Substitutions in a minibinder against a WGR domain-containing protein

The target was a WGR domain-containing protein from Gammaproteobacteria.

Target sequence: MIVRWENEHDYYLAHLHQDMFGDWVLTRVWGQIGTQFGGIKHTLVSSLDEASILLDDIRHIQESRGMHKVLEADALESLPEPVRAQLQRELPF

Starting minibinder sequence: MEELMEKLIKEAEELIKEAEELADEEMAEIVARKKKKMRKISKAFEEIVKTSKDKKLRKLAQDLQIFEVAYLKYFVDYLKKRRAAQQ

Co-folded model of the target and the binder:
Amino acid sequence: MIVRWENEHDYYLAHLHQDMFGDWVLTRVWGQIGTQFGGIKHTLVSSLDEASILLDDIRHIQESRGMHKVLEADALESLPEPVRAQLQRELPF
Amino acid sequence: MEELMEKLIKEAEELIKEAEELADEEMAEIVARKKKKMRKISKAFEEIVKTSKDKKLRKLAQDLQIFEVAYLKYFVDYLKKRRAAQQ
């Protein structure tokens, strides 16, 4: 699951995925629109329930900053096969 | 948009080269597989950004390439910690 928030100048991305060990990780990336990124944070989550709480907290924070959601996708169904394979869990890398 | 994708792909290539330099014998095959997969996926994302008429899909592909760079940085950091622990 990938979510993107924007205002006029900034973006904020969140991606819930499994890492190379099979652990759930919430990865956040933020920066100025049109640039790579200014910051990144990986948070290990113990359950999908914990991930949902964290995502809800992030949504409230972004909305309080005047950000609006511009993209929310389950990337697997909308992507070509090589890209879908990349989003699948790999153990190890 | 296309300019950013080109920069993201270049950075991914630089990160995988760094991973190759950091990898020990045990990690070398893992890095080689990661390199091959990264190049295939980055090419797919670039083609989507250049050719798709679906604006939502183009934005998604760019965001996924941003995440690919982020994950490679995480992997390079792991390799650095692994190498330091062996020394």

All structures and binding outcomes described here were computed, and none was measured.

Round 1 changed the binder's K to Q at position 7, E to Y at position 11 and L to H at position 60, and the variant was predicted to bind far more weakly than the starting design. In the binder's first helix, K7 had only grazed target Q36, while E11 had hydrogen-bonded to it. In the third helix, L60 had rested against target L71 and A73. The variant could not be placed reliably on the target. A lost hydrogen bond or a polar ring in a nonpolar patch could have been responsible, but the effects were not separated.

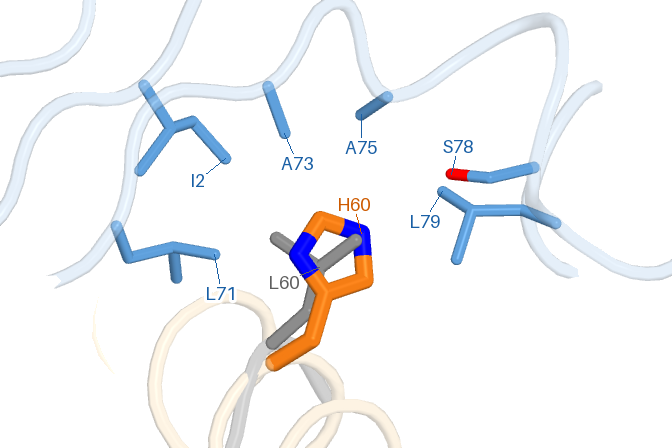
L to H at binder position 60, overlaid on the earlier pose, with the old side chain in gray, the new one in orange and target residues including L71, A73 and L79 in blue. Throughout, dashed lines are the polar contacts of just the one model drawn; some don't hold up in repeat predictions, and the text doesn't count them.

Round 2 substituted K to H at position 34, A to M at position 44 and A to I at position 70, and greatly underperformed the incumbent, still the starting design, in silico. On the binder's second helix, K34 had touched target F93 and A44 had lacked a steady partner. A70, on the third, had sat against target I40. No dependable complex emerged. Isoleucine may have been too bulky where alanine had let the helix lie close to a target strand, although the other substitutions could also have contributed.

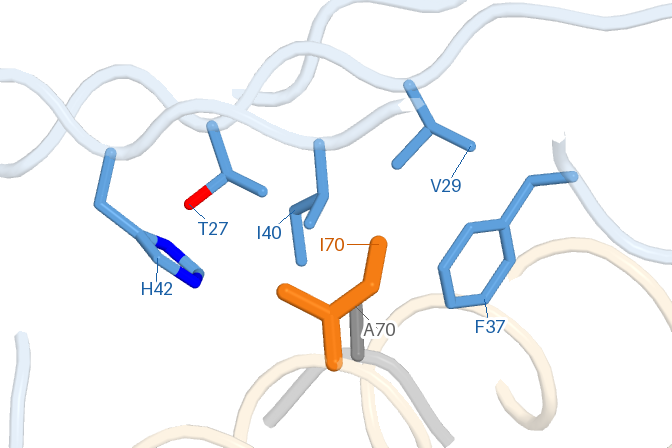
A to I at binder position 70, superimposed on the earlier pose near target F37, I40 and H42.

In round 3, E to D at position 11 made predicted binding much weaker. Binder E11 had formed a hydrogen bond with Q36 in a target loop. Aspartate keeps the charge but is a methylene shorter, so it may have failed to reach its partner. The variant's placement was too uncertain to confirm this.

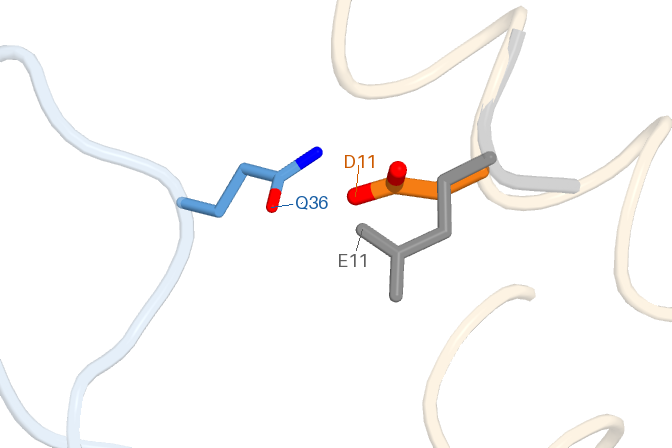
E to D at binder position 11, laid over the earlier pose beside target Q36.

Round 4 tested F to A at position 67, which underperformed the incumbent by a wide margin in silico. From the middle of the binder's third helix, F67 had lain across target strand residues I2, L13, A14, H15, T27 and V29. Alanine's methyl group could cover little of that surface, and the lack of a credible bound arrangement was consistent with the loss of a central anchor.

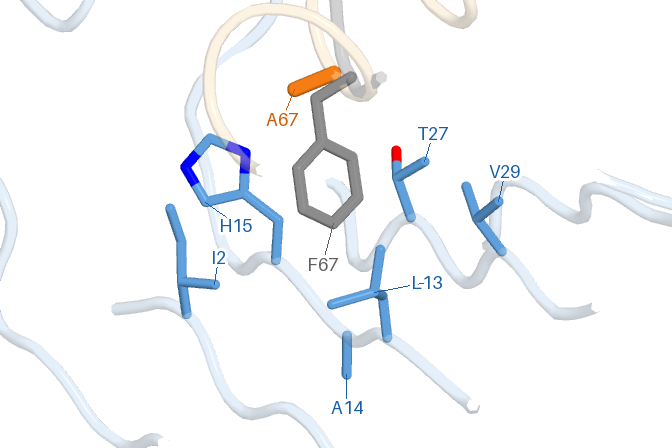
F to A at binder position 67, overlaid on the earlier pose among target I2, L13, A14, H15, T27 and V29.

Round 5, A to E at position 70, was predicted to bind far more weakly. The variant had no well-defined position on the target. Binder A70 had met target I40, and glutamate would have brought both bulk and charge to that nonpolar contact. Together with the isoleucine variant in round 2, this suggested that there was little room at the site.

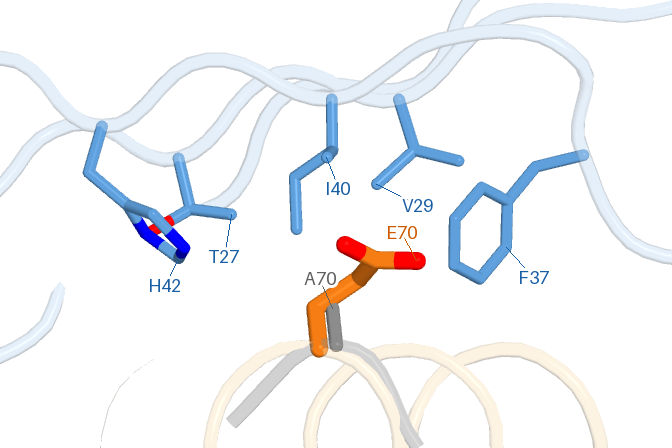
A to E at binder position 70, placed on the earlier pose near target V29, F37 and I40.

Round 6 changed I to N at position 48, and modelled binding became much weaker. Binder I48, in the second helix, had only brushed target P80 and V83, and the variant gave no trustworthy complex. Such light contacts did not explain so large a loss. Asparagine is polar and a poor helix former, so it may have disturbed the binder's own fold.

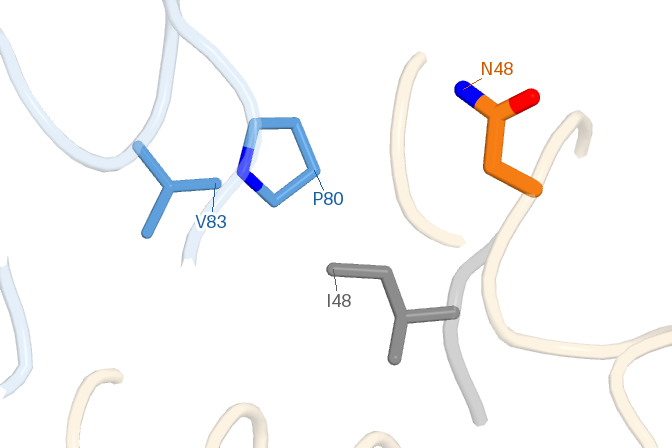
I to N at binder position 48, superimposed on the earlier pose beside target P80 and V83.

Round 7 combined K to F at position 34, D to Y at position 63 and I to F at position 66, and heavily underperformed in silico. Binder K34 had contacted target F93. Binder D63 had made a salt bridge with target R4 and touched L13, while binder I66 had fitted against target L13 and V29. The new contacts could not be assigned with confidence. Tyrosine could not have kept the salt bridge, and the added rings may have crowded the interface, but no single substitution could be blamed.

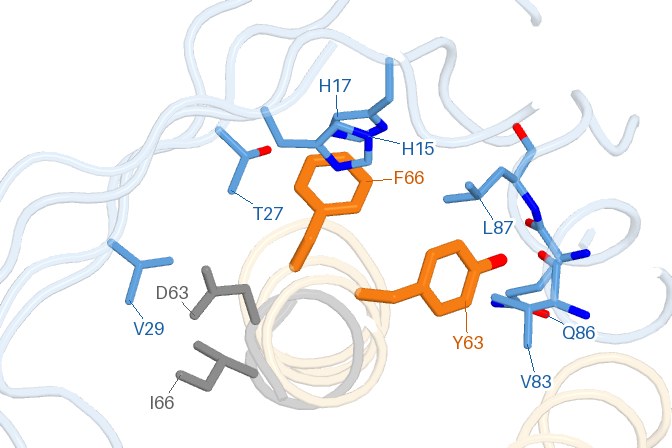
D to Y at binder position 63 and I to F at position 66, overlaid on the earlier pose with target residues including H15, V29 and L87.

In round 8, L to M at position 60 was predicted to bind more weakly, though the loss was smaller than in the preceding rounds. Binder L60 had nestled against target L71 and A73, and the variant's binding mode was unresolved. Methionine preserves nonpolar character, unlike the histidine of round 1, but its flexible, unbranched chain may have matched this patch less well than leucine.

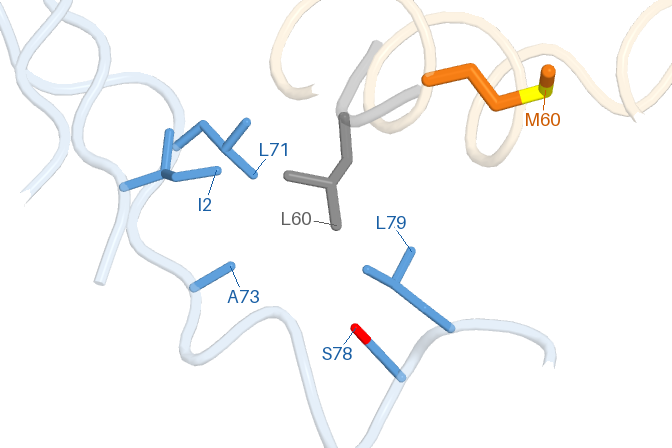
L to M at binder position 60, laid over the earlier pose near target L71, A73, S78 and L79.

Round 9 tried F to L at position 67, with much weaker predicted binding as the result. No reliable contacts replaced those of binder F67 with the target strands around L13, H15 and V29. Since leucine is also hydrophobic, the site appeared to need something more, probably the breadth and flatness of the phenyl ring.

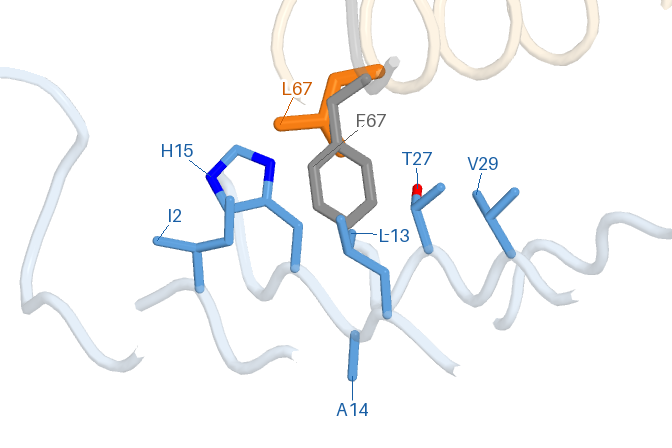
F to L at binder position 67, with target I2, L13, A14, H15, T27 and V29.

Round 10 changed F to M at position 75, and the variant outperformed the starting design in silico, becoming the incumbent. In the binder's third helix, F75 had leaned on target F93, whereas M75 met target M20. Binder M27 gained a contact with target F21. Binder Y71 gave up its packing and hydrogen bond with target H15, instead touching target D19 and hydrogen-bonding to the backbone of M20. Binder V69 lost contact with target F37. The flexible methionine may have helped the binder settle against the target loop carrying M20 and F21.

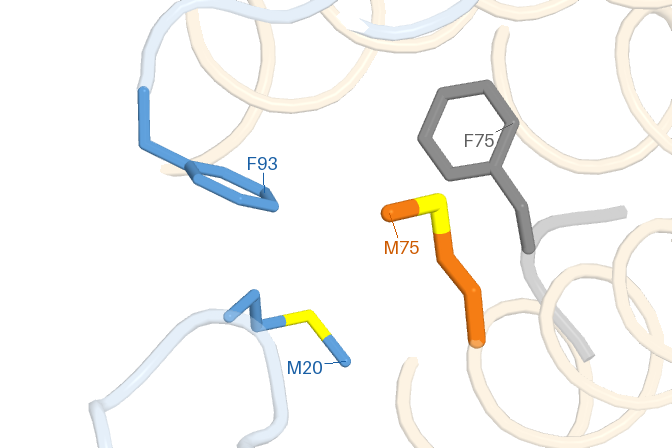
F to M at binder position 75, with target M20 and F93.

Round 11 kept M75 and added L to T at position 4, F to H at position 67 and Y to L at position 74, a combination predicted to bind far more weakly. Binder L4 had covered target G34, T35 and Q36, and binder F67 had still occupied the target's strand surface. Binder Y74 had hydrogen-bonded to target D19 and lain against M20, V25 and H42. The variant could not be positioned with confidence. Separate parts of the interface had been altered at once, leaving each one's share of the loss unknown.

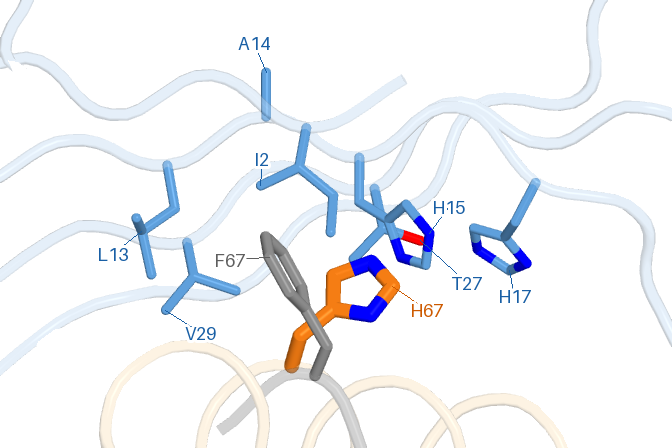
F to H at binder position 67, overlaid on the earlier pose among target residues including I2, L13, H15 and V29.

With F to Y at position 67, round 12 greatly underperformed the incumbent in silico. Binder F67 had contacted target I2, L13, A14, H15 and V29, and adding just a hydroxyl left no convincing bound structure. That group may have lacked room or a hydrogen-bonding partner. Alongside the alanine, leucine and histidine variants, this pointed to a site selective for both shape and low polarity.

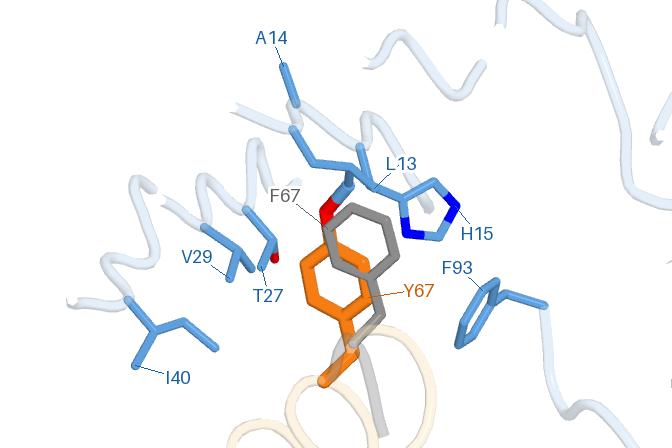
F to Y at binder position 67, with target residues including L13, H15, T27 and V29.

Round 13 substituted I to L at position 41 and was predicted to bind more tightly, so L41 joined M75 in the incumbent. In the binder's second helix, I41 had touched target E90 and L91, while L41 retained only the latter contact. Binder K59 also ceased to lie against the like-charged target R4. Relief of that repulsion, or leucine's greater preference for helices, could have accounted for a gain that the local contacts did not explain.

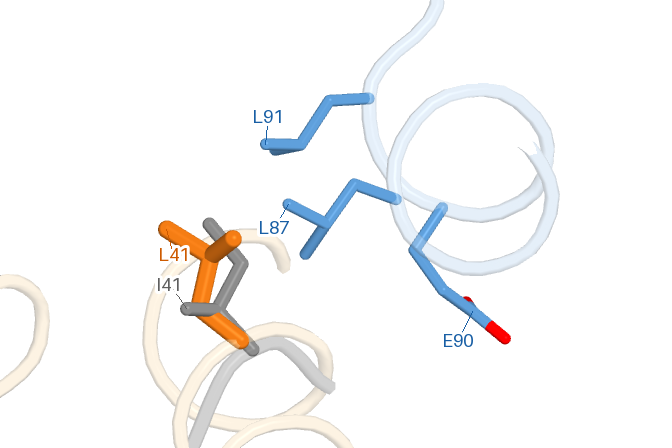
I to L at binder position 41, with target L87, E90 and L91.

In round 14, L to V at position 64 led to much weaker computed binding. Binder L64, in the third helix, had reached both I2 on a target strand and L76 on a target helix. V64 reached only L76, and binder L8 also lost its contact with target Q36. Valine was probably too short to span the two target elements, and its branching near the backbone is less suited to a helix.

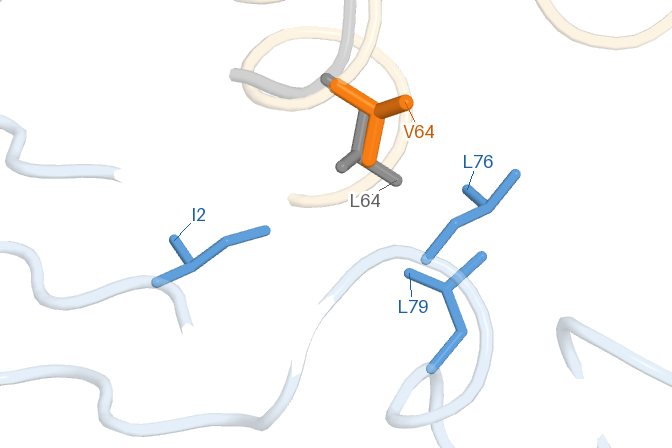
L to V at binder position 64, with target I2, L76 and L79.

Round 15, M to A at position 27, underperformed the incumbent in silico. M27, in the binder's second helix, had pressed against target F21, but A27 found no lasting partner. Binder A44 picked up target L87, while binder K59 returned to the side of the positively charged target R4. The result suggested that the methionine contact with the aromatic ring was useful, although renewed repulsion may also have mattered.

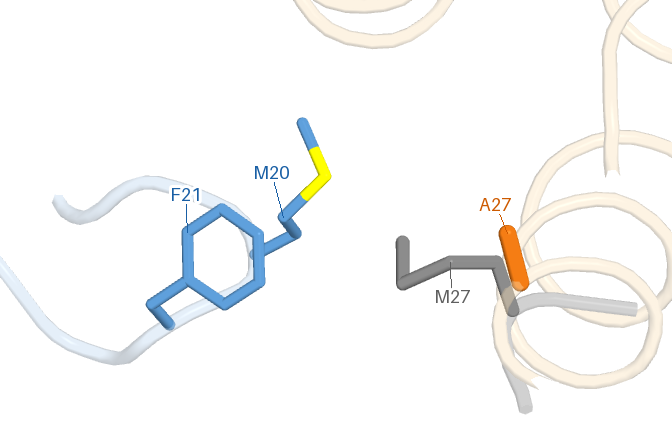
M to A at binder position 27, with target M20 and F21.

Round 16 brought together K to V at position 40, F to L at position 45 and K to L at position 59. The variant was predicted to bind more tightly, and all three substitutions passed into the incumbent. Binder V40 kept the contact with target E90, position 45 exchanged target L87 for L79, and binder L59 lay against target R4 where K59 had only skimmed target E6. Binder L41 also gained target L76, and binder L60 regained target L71 and A73. Leucine can sit along an arginine's aliphatic portion without charge repulsion, which may have helped, but this round alone could not apportion the credit.

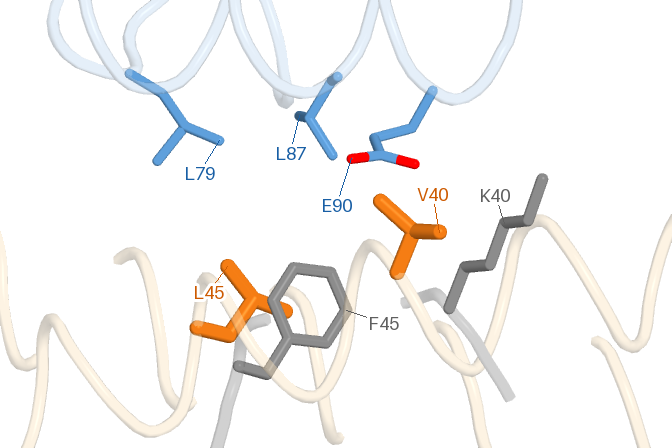
K to V at binder position 40 and F to L at position 45, with target L79, L87 and E90.

Round 17 made the reversion L to F at position 45, which was predicted to bind more weakly and was not kept. Binder L45 had contacted target L79, whereas F45 met target L76, and binder L64 lost its own contact with that residue. Binder Y71 shifted from target D19 and the M20 backbone back to H15 and T27. The larger ring may have displaced its neighbours and altered how the binder sat. This comparison isolated a preference for leucine at position 45, at least alongside V40 and L59.

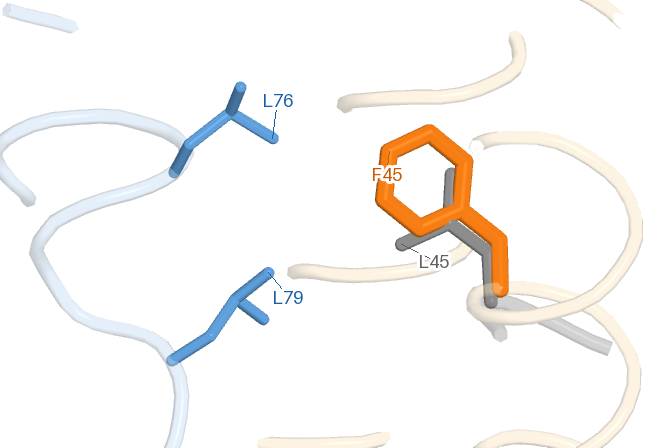
L to F at binder position 45, with target L76 and L79.

The best design overall was that of round 16, which far outperformed the start in silico. It carried K to V at position 40, I to L at position 41, F to L at position 45, K to L at position 59 and F to M at position 75, and its complex was modelled with confidence.

Final sequence: MEELMEKLIKEAEELIKEAEELADEEMAEIVARKKKKMRVLSKALEEIVKTSKDKKLRLLAQDLQIFEVAYLKYMVDYLKKRRAAQQ

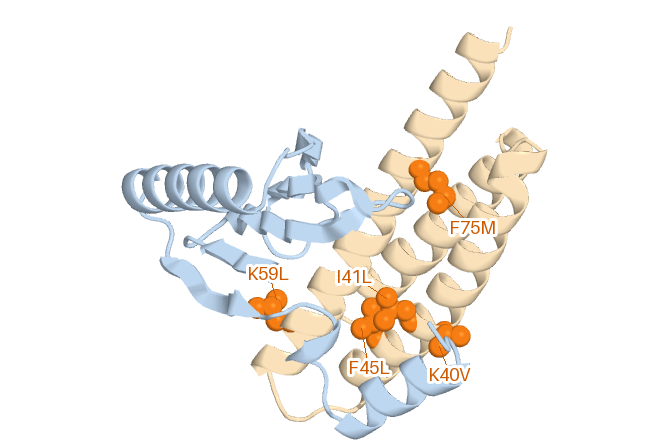
The whole final complex, with the target in pale blue, the binder in pale orange and the side chains that differ from the start as orange spheres.

The predictions favored an interface carried by the binder's third helix. Its centre was phenylalanine at position 67, spread over the target strands around L13, H15 and V29. Around it, the preferred residues were leucine at 64, reaching target I2 and L76, leucine at 60 against target L71 and A73, and a small alanine at 70 beside target I40. Binder D63 paired with target R4 and binder Y74 hydrogen-bonded to target D19, although neither was tested alone.

Toward the edges, the predictions favored methionines at binder positions 27 and 75 against target F21 and M20, leucines at 41 and 45 against the nonpolar surface of target L76, L79 and L87, isoleucine at 48, and a glutamate at 11 long enough to reach target Q36. They argued against smaller or more polar replacements at 67, shorter side chains at 11, 27 or 64, a large or charged residue at 70, asparagine at 48 and phenylalanine at 45. More tentatively, they favored keeping positive charge at binder position 59 away from target R4.